# A Nanobody Against a DUF86 Domain Protein, One Substitution at a Time

One tyrosine stands out on this target. It sits where a helix gives way to a loop, with acidic side chains on the helix before it and a glycine just after it, so a binder here has an aromatic ring, negative charge and exposed backbone to work with. The target is a DUF86 domain-containing protein from Armatimonadota, and the binder is a nanobody, which meets it with three loops, CDR1, CDR2 and CDR3.

Everything here is computed: the structures are models, the effects on binding are predictions, and none of these proteins has been made or tested.

Target sequence: MRPETAAALFDMSRAAERIAEVMYGVTLEGFRSQWIIQSAVERQFEILGEALVRVREFERPIYERIPDAAKIIGLRNIIIHGYDSVDPAILWAIVEDRLGELRALLEALLEEARKQGL

Starting nanobody: QVQLVESGGGLVQAGGSLRLSCAASGRTFSTIVMGWFRQAPGKERESVAAILWSGGRTHYADSVKGRFTISRDNSKNTVYLQMNSLKPEDTAVYYCAAATSVRGREEEDYAYWGQGTQVTVSS

Predicted structure:
Amino acid sequence: MRPETAAALFDMSRAAERIAEVMYGVTLEGFRSQWIIQSAVERQFEILGEALVRVREFERPIYERIPDAAKIIGLRNIIIHGYDSVDPAILWAIVEDRLGELRALLEALLEEARKQGL
Amino acid sequence: QVQLVESGGGLVQAGGSLRLSCAASGRTFSTIVMGWFRQAPGKERESVAAILWSGGRTHYADSVKGRFTISRDNSKNTVYLQMNSLKPEDTAVYYCAAATSVRGREEEDYAYWGQGTQVTVSS
């Protein structure tokens, strides 16, 4: 694994943890009503999408192991080009349905990096 | 496919302390919130404490605030409940639970449960 890939995976892991931290105990209704939380989550998805683009560029085989990677990159592109925020229900669904699996894979990939001295 | 095993329960005098452990195995990284629940004889099971698996966010029931501390050890996939200043009303079966949701507030948010460990606090 390249050092640049390991750094991108670390950035993704940190962003995923921050999403979990800000959304802890938040309902969909609460999320819809709290623009500050929405903005924080959007920023973390931008970071995730940027890091995924780097992983794809540096090590496509590792990129291909990451579920929903193309969806997250697409979401990042919508966020950076939009004046209004992304529909909160879309962000909520990704967090509720996919964050746990993403976290699990990132921890496994970062363990591989640690075993290589990265 | 998360398996949870509690340990550390037992008999203790009022004012004493116990530390409960919950060892998690299987796909533990897919869980987001870990929690402790308790059920006294003839009562509904109630939330005691919860911790965000990936971070330091915690929640406590009002009845245990200042006396109980939830913590985690990522290297061992283990969650702890340090119980200090124990009272007879803390007597219950204590259950470890895990949620795949960031909510982690209600019993229904928790998908995985341990078998429970008995804590008995005598006068």

Residues are numbered sequentially along each chain, not by an antibody scheme. The tyrosine is the target's Y24. The site also takes in the helix before it (A16 to M23), the loop after it (G25 to T27) and a second helix (W92 to E107). Each trial changes the current lead, which is the starting nanobody at first and is replaced only when a variant is predicted to bind better.

## Y24 and the loop after it

Q: Trial 1 combines V33E in CDR1 with V102M in CDR3. In the binder, V33 packs against the target's Y24. V102 packs on A20, M23 and V95, and its backbone pairs with that of G25. What is the net effect on binding when the current lead is altered to give the V33E, V102M variant?

A: A large net loss in predicted binding, so the lead is unchanged. The model finds no reliable placement for either new side chain. A likely factor is that E33 brings a charge to a spot where a small nonpolar residue met an aromatic ring, though the pair does not show which substitution does the harm.

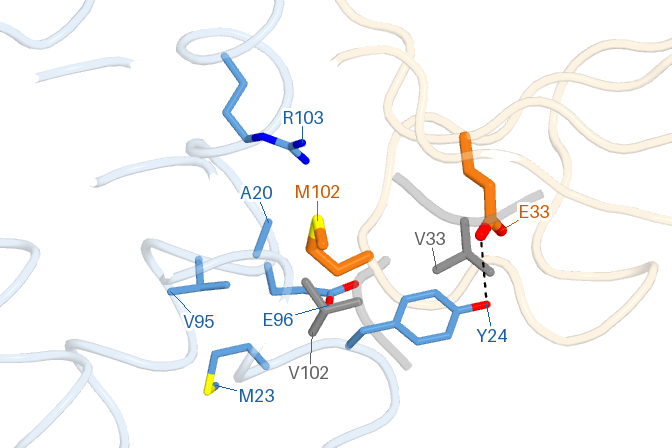
V33E and V102M near the target's A20, M23, Y24, V95, E96 and R103, with old side chains gray, new ones orange and target residues blue. Dashes in these pictures mark polar contacts in a single prediction; some don't hold up in repeat predictions, and the text doesn't count them.

Q: Trial 2 stays in CDR3 with S101R and G104T. Both old residues are marginal: S101 just grazes the target's E96, and G104 just grazes Y24. Consider S101R with G104T. Does the pair raise, lower, or preserve binding to the target?

A: It is predicted to lower it, by a wide margin, and the lead stays. Neither new residue gets a dependable position in the model, even though an arginine near E96 looks attractive on charge alone. Threonine is bulkier and less flexible than glycine, which may disturb the loop, but the two effects cannot be separated.

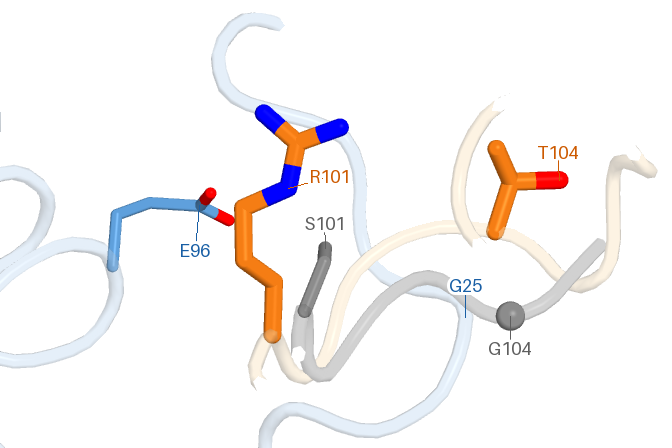
S101R and G104T beside the target's G25 and E96.

## The edge at R103 and A104

Q: Trial 3 moves to CDR1 with F29Y and S30L. The binder's F29 makes a backbone hydrogen bond to the target's R103 and packs on A104, while S30 only brushes G100, R103 and A104. Does F29Y with S30L make this binder a better binder?

A: Yes, it is predicted to be a better one, and both substitutions are carried into the new lead. Y29 keeps the backbone bond to R103 and the packing on A104, while L30 finds no lasting contact. These contacts do not explain the gain, and credit cannot be divided between the two.

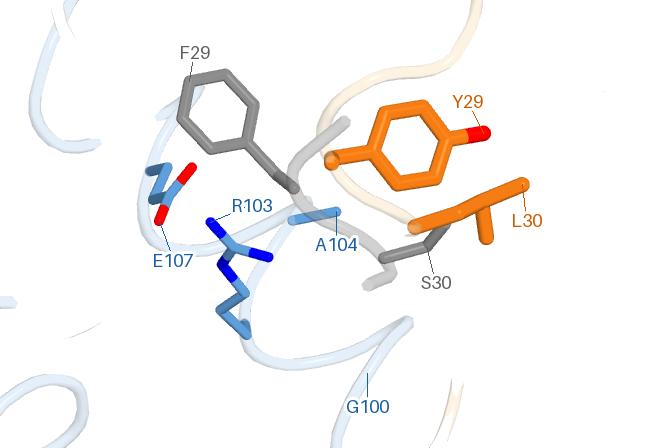
F29Y and S30L near the target's G100, R103, A104 and E107.

## The acidic face at E17 and E21

Q: Trial 4 pairs R57I in CDR2 with S101Y in CDR3. The side chain of R57 hydrogen-bonds to the backbone of the target's E21 and packs on E21 and Y24. S101 has only slight contact with E96. Would R57I with S101Y leave the binder binding the target any differently from the current lead?

A: Yes, much more weakly, by prediction, and the lead is kept. Neither replacement is placed with confidence. Isoleucine has neither the charge nor the hydrogen-bonding groups that arginine offers E21, a plausible part of the loss, although S101Y may contribute too.

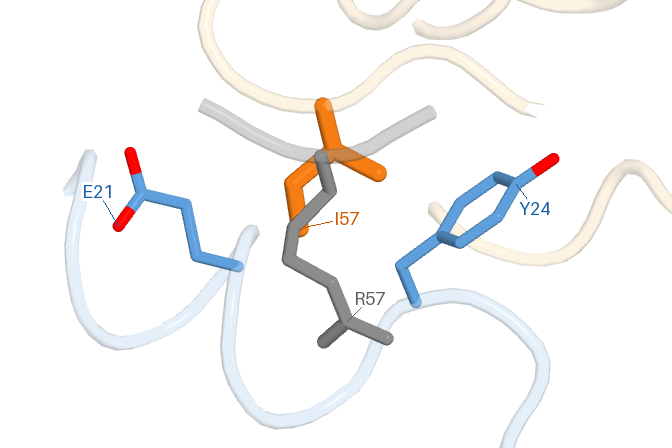
R57I beside the target's E21 and Y24.

Q: Trial 5 puts glycine at two positions, L52G in CDR2 and R103G in CDR3. L52 packs on the target's A20, E21 and Y24. The binder's R103 forms a salt bridge with E96, packs on W92 and pairs backbone to backbone with G25. Does the binder bind the target better with L52G and R103G?

A: No, far worse, according to the prediction, so the lead does not change. No trustworthy arrangement emerges for either glycine. Glycine has no side chain to replace leucine's nonpolar surface or arginine's charge, which probably matters here, but the pair leaves the two losses entangled.

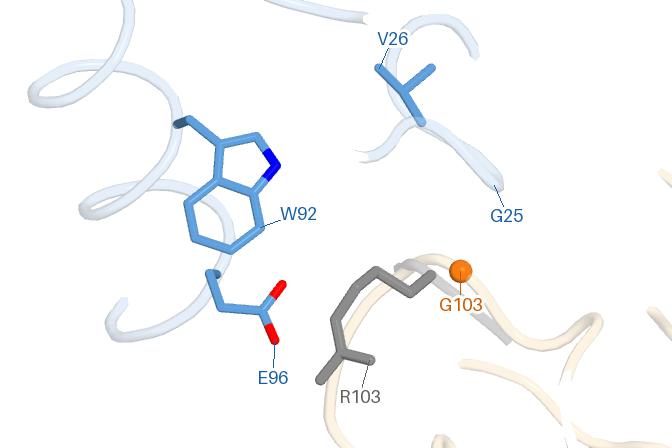
R103G, laid onto the earlier design's pose, near the target's G25, V26, W92 and E96.

Q: Trial 6 changes two neighbors in CDR2, L52V and W53E. L52 again covers A20, E21 and Y24, and W53 lies across the target's A16, E17, A20 and R103. What is the net effect on binding when the current lead is altered to give the L52V, W53E variant?

A: A large net loss in predicted binding, and the lead stands. The modelled positions of V52 and E53 are both unreliable. Glutamate gives up tryptophan's broad aromatic surface and puts negative charge near E17, a likely cost, while the share owed to the milder L52V is unknown.

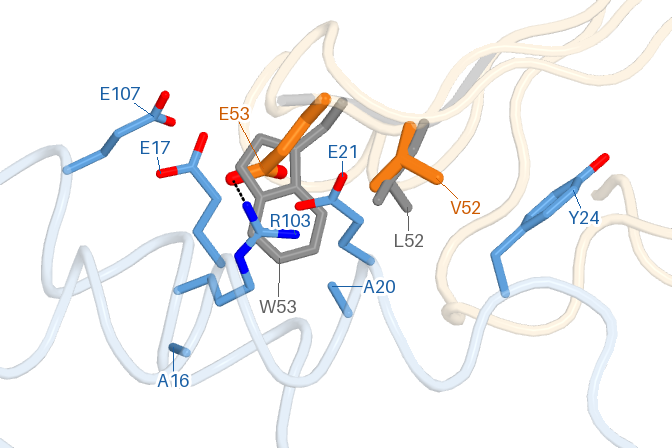
W53E and L52V near the target's A16, E17, A20, E21, Y24, R103 and E107.

Q: Trial 7 joins S54N in CDR2 with V102T in CDR3. S54 packs on the target's E17 and hydrogen-bonds to E21. V102 packs on A20, M23 and V95 while its backbone pairs with G25. Consider S54N with V102T. Does the pair raise, lower, or preserve binding to the target?

A: It is predicted to raise it, and both substitutions enter the new lead. N54 repeats the contacts of S54. T102 keeps the G25 pairing and the packing on A20 and M23, gives up V95, and adds a side-chain hydrogen bond to the backbone of M23. That bond, which valine cannot make, may help, but S54N was not tested apart from it.

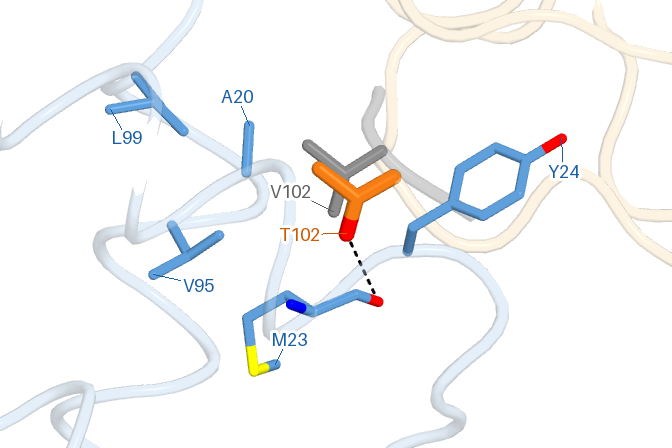
V102T near the target's A20, M23, Y24, V95 and L99.

Q: Trial 8 makes one substitution, R57N. In the current lead R57 forms a salt bridge with the target's E21 and packs on both E21 and Y24. Does R57N make this binder a better binder?

A: No, a much worse one by prediction, and the lead remains. N57 still packs on Y24 but loses E21 altogether, and nearby W53 loses its packing on E17. Asparagine is shorter and uncharged, so it probably cannot replace arginine's attraction to the acid.

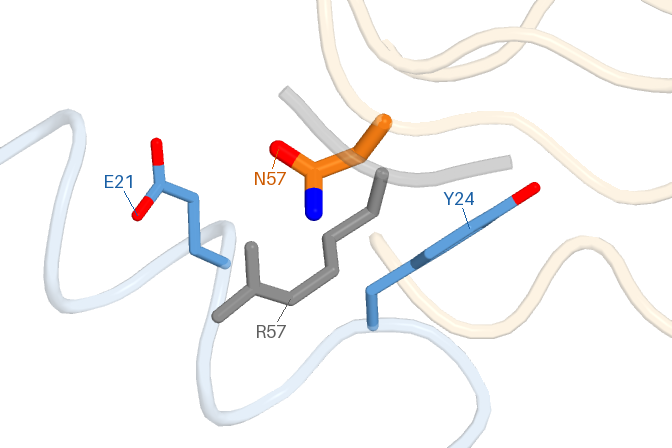
R57N beside the target's E21 and Y24.

## From G100 across to Y24

Q: Trial 9 is I32L in CDR1. I32 has only light contact with the target's G100 and R103. Would I32L leave the binder binding the target any differently from the current lead?

A: No, essentially no differently, as predicted, and the lead keeps I32. L32 packs on G100, and W53 gains a hydrogen bond to E107, yet neither shows up as a benefit. Leucine and isoleucine are equally large and nonpolar, which fits the even result.

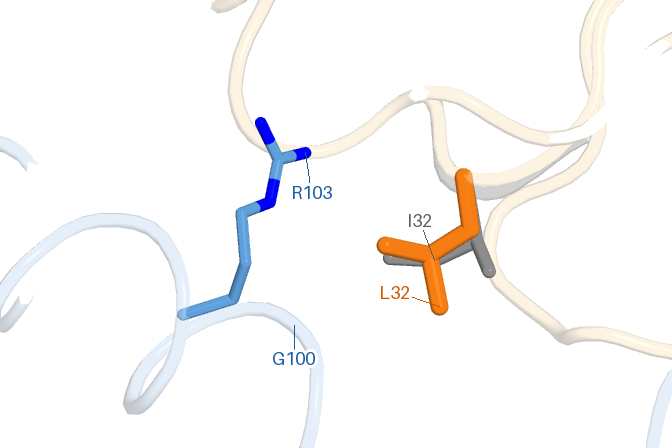
I32L near the target's G100 and R103.

Q: Trial 10 combines Y29W in CDR1 with W53R in CDR2. Y29 packs on the target's E101 and A104 and makes a backbone hydrogen bond to R103. W53 packs on E17, A20, L99 and R103. Does the binder bind the target better with Y29W and W53R?

A: No, it is predicted to bind far worse, and the lead is retained. Both new side chains lack a settled position in the model. Arginine at 53 gives up the wide aromatic surface and adds positive charge near the target's R103, a reasonable suspect, but the bulkier W29 could also be at fault.

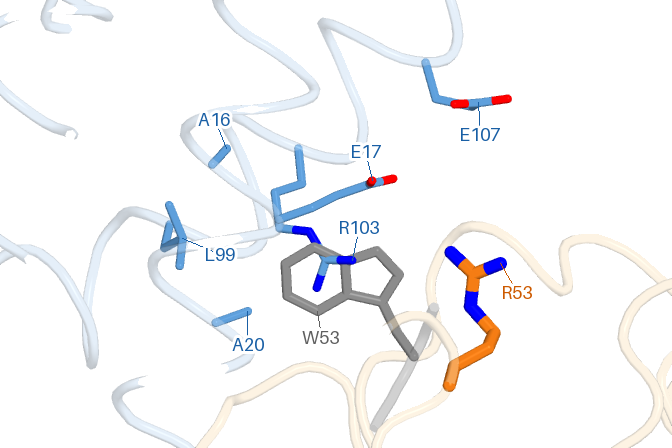
W53R near the target's A16, E17, A20, L99, R103 and E107.

Q: Trial 11 pairs Y29S with N54D. Y29 has the contacts just described, with E101, A104 and R103. N54 packs on the target's E17 and hydrogen-bonds to E21. What is the net effect on binding when the current lead is altered to give the Y29S, N54D variant?

A: A large net loss in predicted binding, leaving the lead as it was. S29 keeps the backbone bond to R103 and the packing on A104, and T31 gains a backbone bond to R103. D54, however, now sits close to E17 with the same negative charge, and R57 no longer packs on E21. Charge repulsion is the likeliest reason, though Y29S is not cleared.

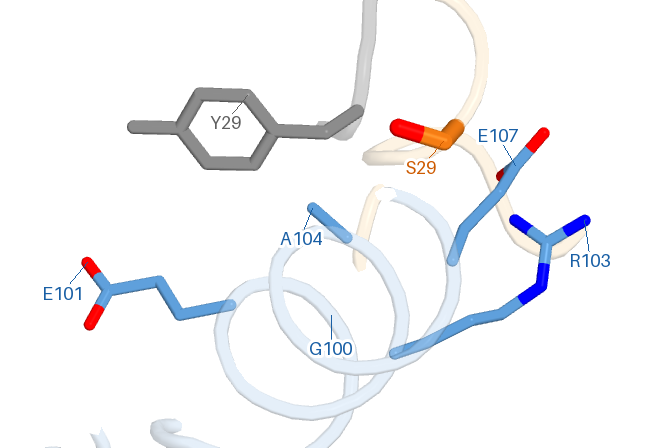
Y29S near the target's G100, E101, R103, A104 and E107.

Q: Trial 12 is V33L alone, at the CDR1 position that packs on the target's Y24. Consider V33L. Does it raise, lower, or preserve binding to the target?

A: It is predicted to lower it substantially, so V33 stays in the lead. The contacts do not account for this: L33 still packs on Y24, T31 gains a backbone hydrogen bond to R103, and W53 gains one to E107. Leucine is larger than valine, so a tight fit is one possible explanation.

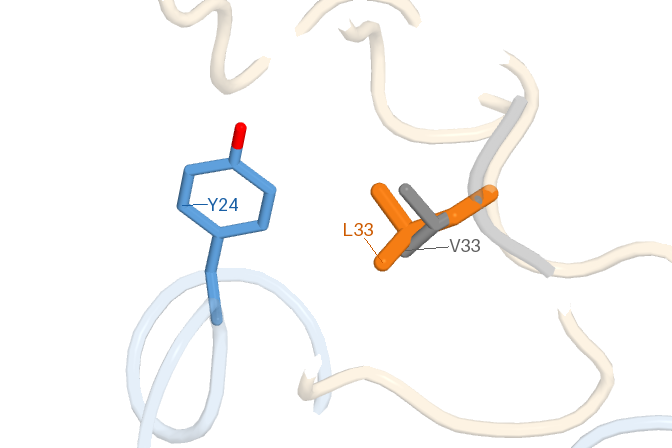
V33L beside the target's Y24.

## The far ends: E96 and the A104 edge

Q: Trial 13 combines Y29R in CDR1 with R103I in CDR3. Y29 touches the target's E101 and A104 and bonds through its backbone to R103. The binder's own R103 forms a salt bridge with E96, packs on T27 and pairs through its backbone with G25. Does Y29R with R103I make this binder a better binder?

A: No, a far worse one, the prediction says, and the lead holds. Neither R29 nor I103 has a well-defined place in the model. Isoleucine is uncharged and cannot form the salt bridge with E96, which probably costs binding, but Y29R remains a second possible cause.

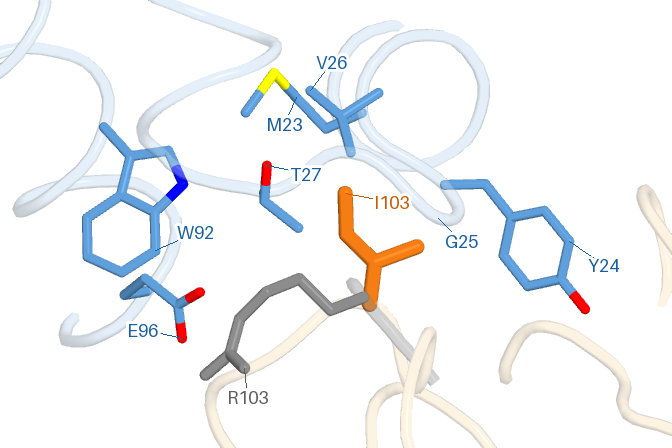
R103I, laid onto the earlier design's pose, near the target's M23, Y24, G25, V26, T27, W92 and E96.

Q: Trial 14 is Y29P, alone. Y29 packs on the target's E101 and A104 and makes its backbone hydrogen bond to R103. Would Y29P leave the binder binding the target any differently from the current lead?

A: Yes, more strongly, by prediction, and P29 joins the new lead. The backbone bond to R103 and the packing on A104 persist, the contact with E101 goes, and neighboring L30 now packs on G100. Proline is compact and rigid, so it may help hold the loop in a suitable shape.

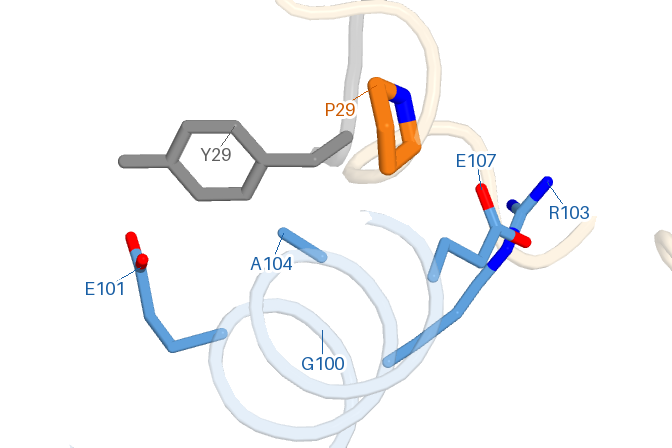
Y29P near the target's G100, E101, R103, A104 and E107.

Q: Trial 15 is I32V. In the current lead I32 packs on the target's G100. Does the binder bind the target better with I32V?

A: No, much worse, as predicted, and I32 is kept. V32 scarcely reaches G100, and losses spread: L30 leaves G100, A50 drops a backbone hydrogen bond to Y24, and L52 no longer packs on Y24. N54 gains packing on E17, which does not make up for them. Valine is smaller than isoleucine and probably fills the space less well.

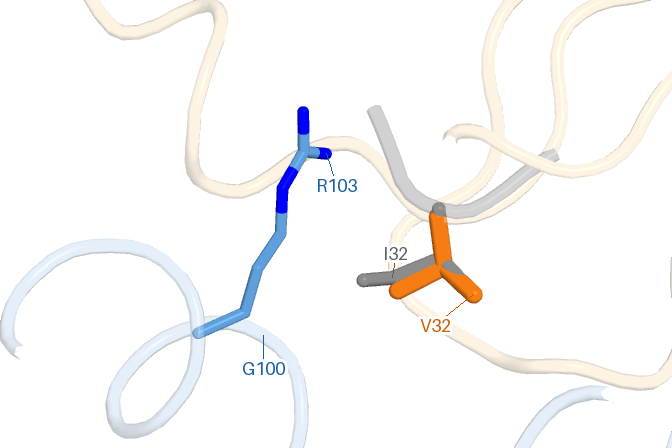
I32V near the target's G100 and R103.

## The interface as a whole

The best design carries four substitutions relative to the starting nanobody, F29P, S30L, S54N and V102T, and is predicted to bind far better than it.

Final nanobody: QVQLVESGGGLVQAGGSLRLSCAASGRTPLTIVMGWFRQAPGKERESVAAILWNGGRTHYADSVKGRFTISRDNSKNTVYLQMNSLKPEDTAVYYCAAATSTRGREEEDYAYWGQGTQVTVSS

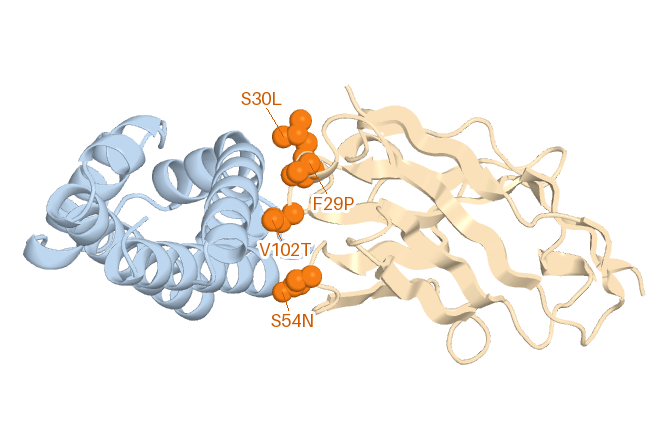
The whole final complex, with the target pale blue, the binder pale orange and the side chains that differ from the start shown as orange spheres.

## What this target wants from a binder

The predictions favor a binder that answers the target's acids with positive charge. R57 is the clearest case: replacing it alone with asparagine is costly, and isoleucine fails in a pair. The binder's R103, facing E96, looks similar, though both of its replacements came with a second substitution.

Around Y24 and G100, size matters. Position 33 favors valine, since leucine alone is predicted to be much worse. Position 32 accepts isoleucine or leucine but not the smaller valine. L52 and W53 supply nonpolar and aromatic cover over the first helix; every change to them fails, but always in company, so their individual weight is uncertain.

Polar groups help when they are neutral and well placed. Asparagine at 54 and threonine at 102 arrive together in a better design, with T102 bonding to the backbone of M23. Aspartate at 54 sits badly near E17, in a variant that also changed position 29. There, proline is favored on its own evidence, and the backbone bond to the target's R103 is worth preserving.

What to avoid, on these predictions, is negative charge near E17 and E21, loss of the arginines that face E21 and E96, and resizing the side chain at 33. Substitutions at S101 and G104 also deserve caution, although none was tried alone.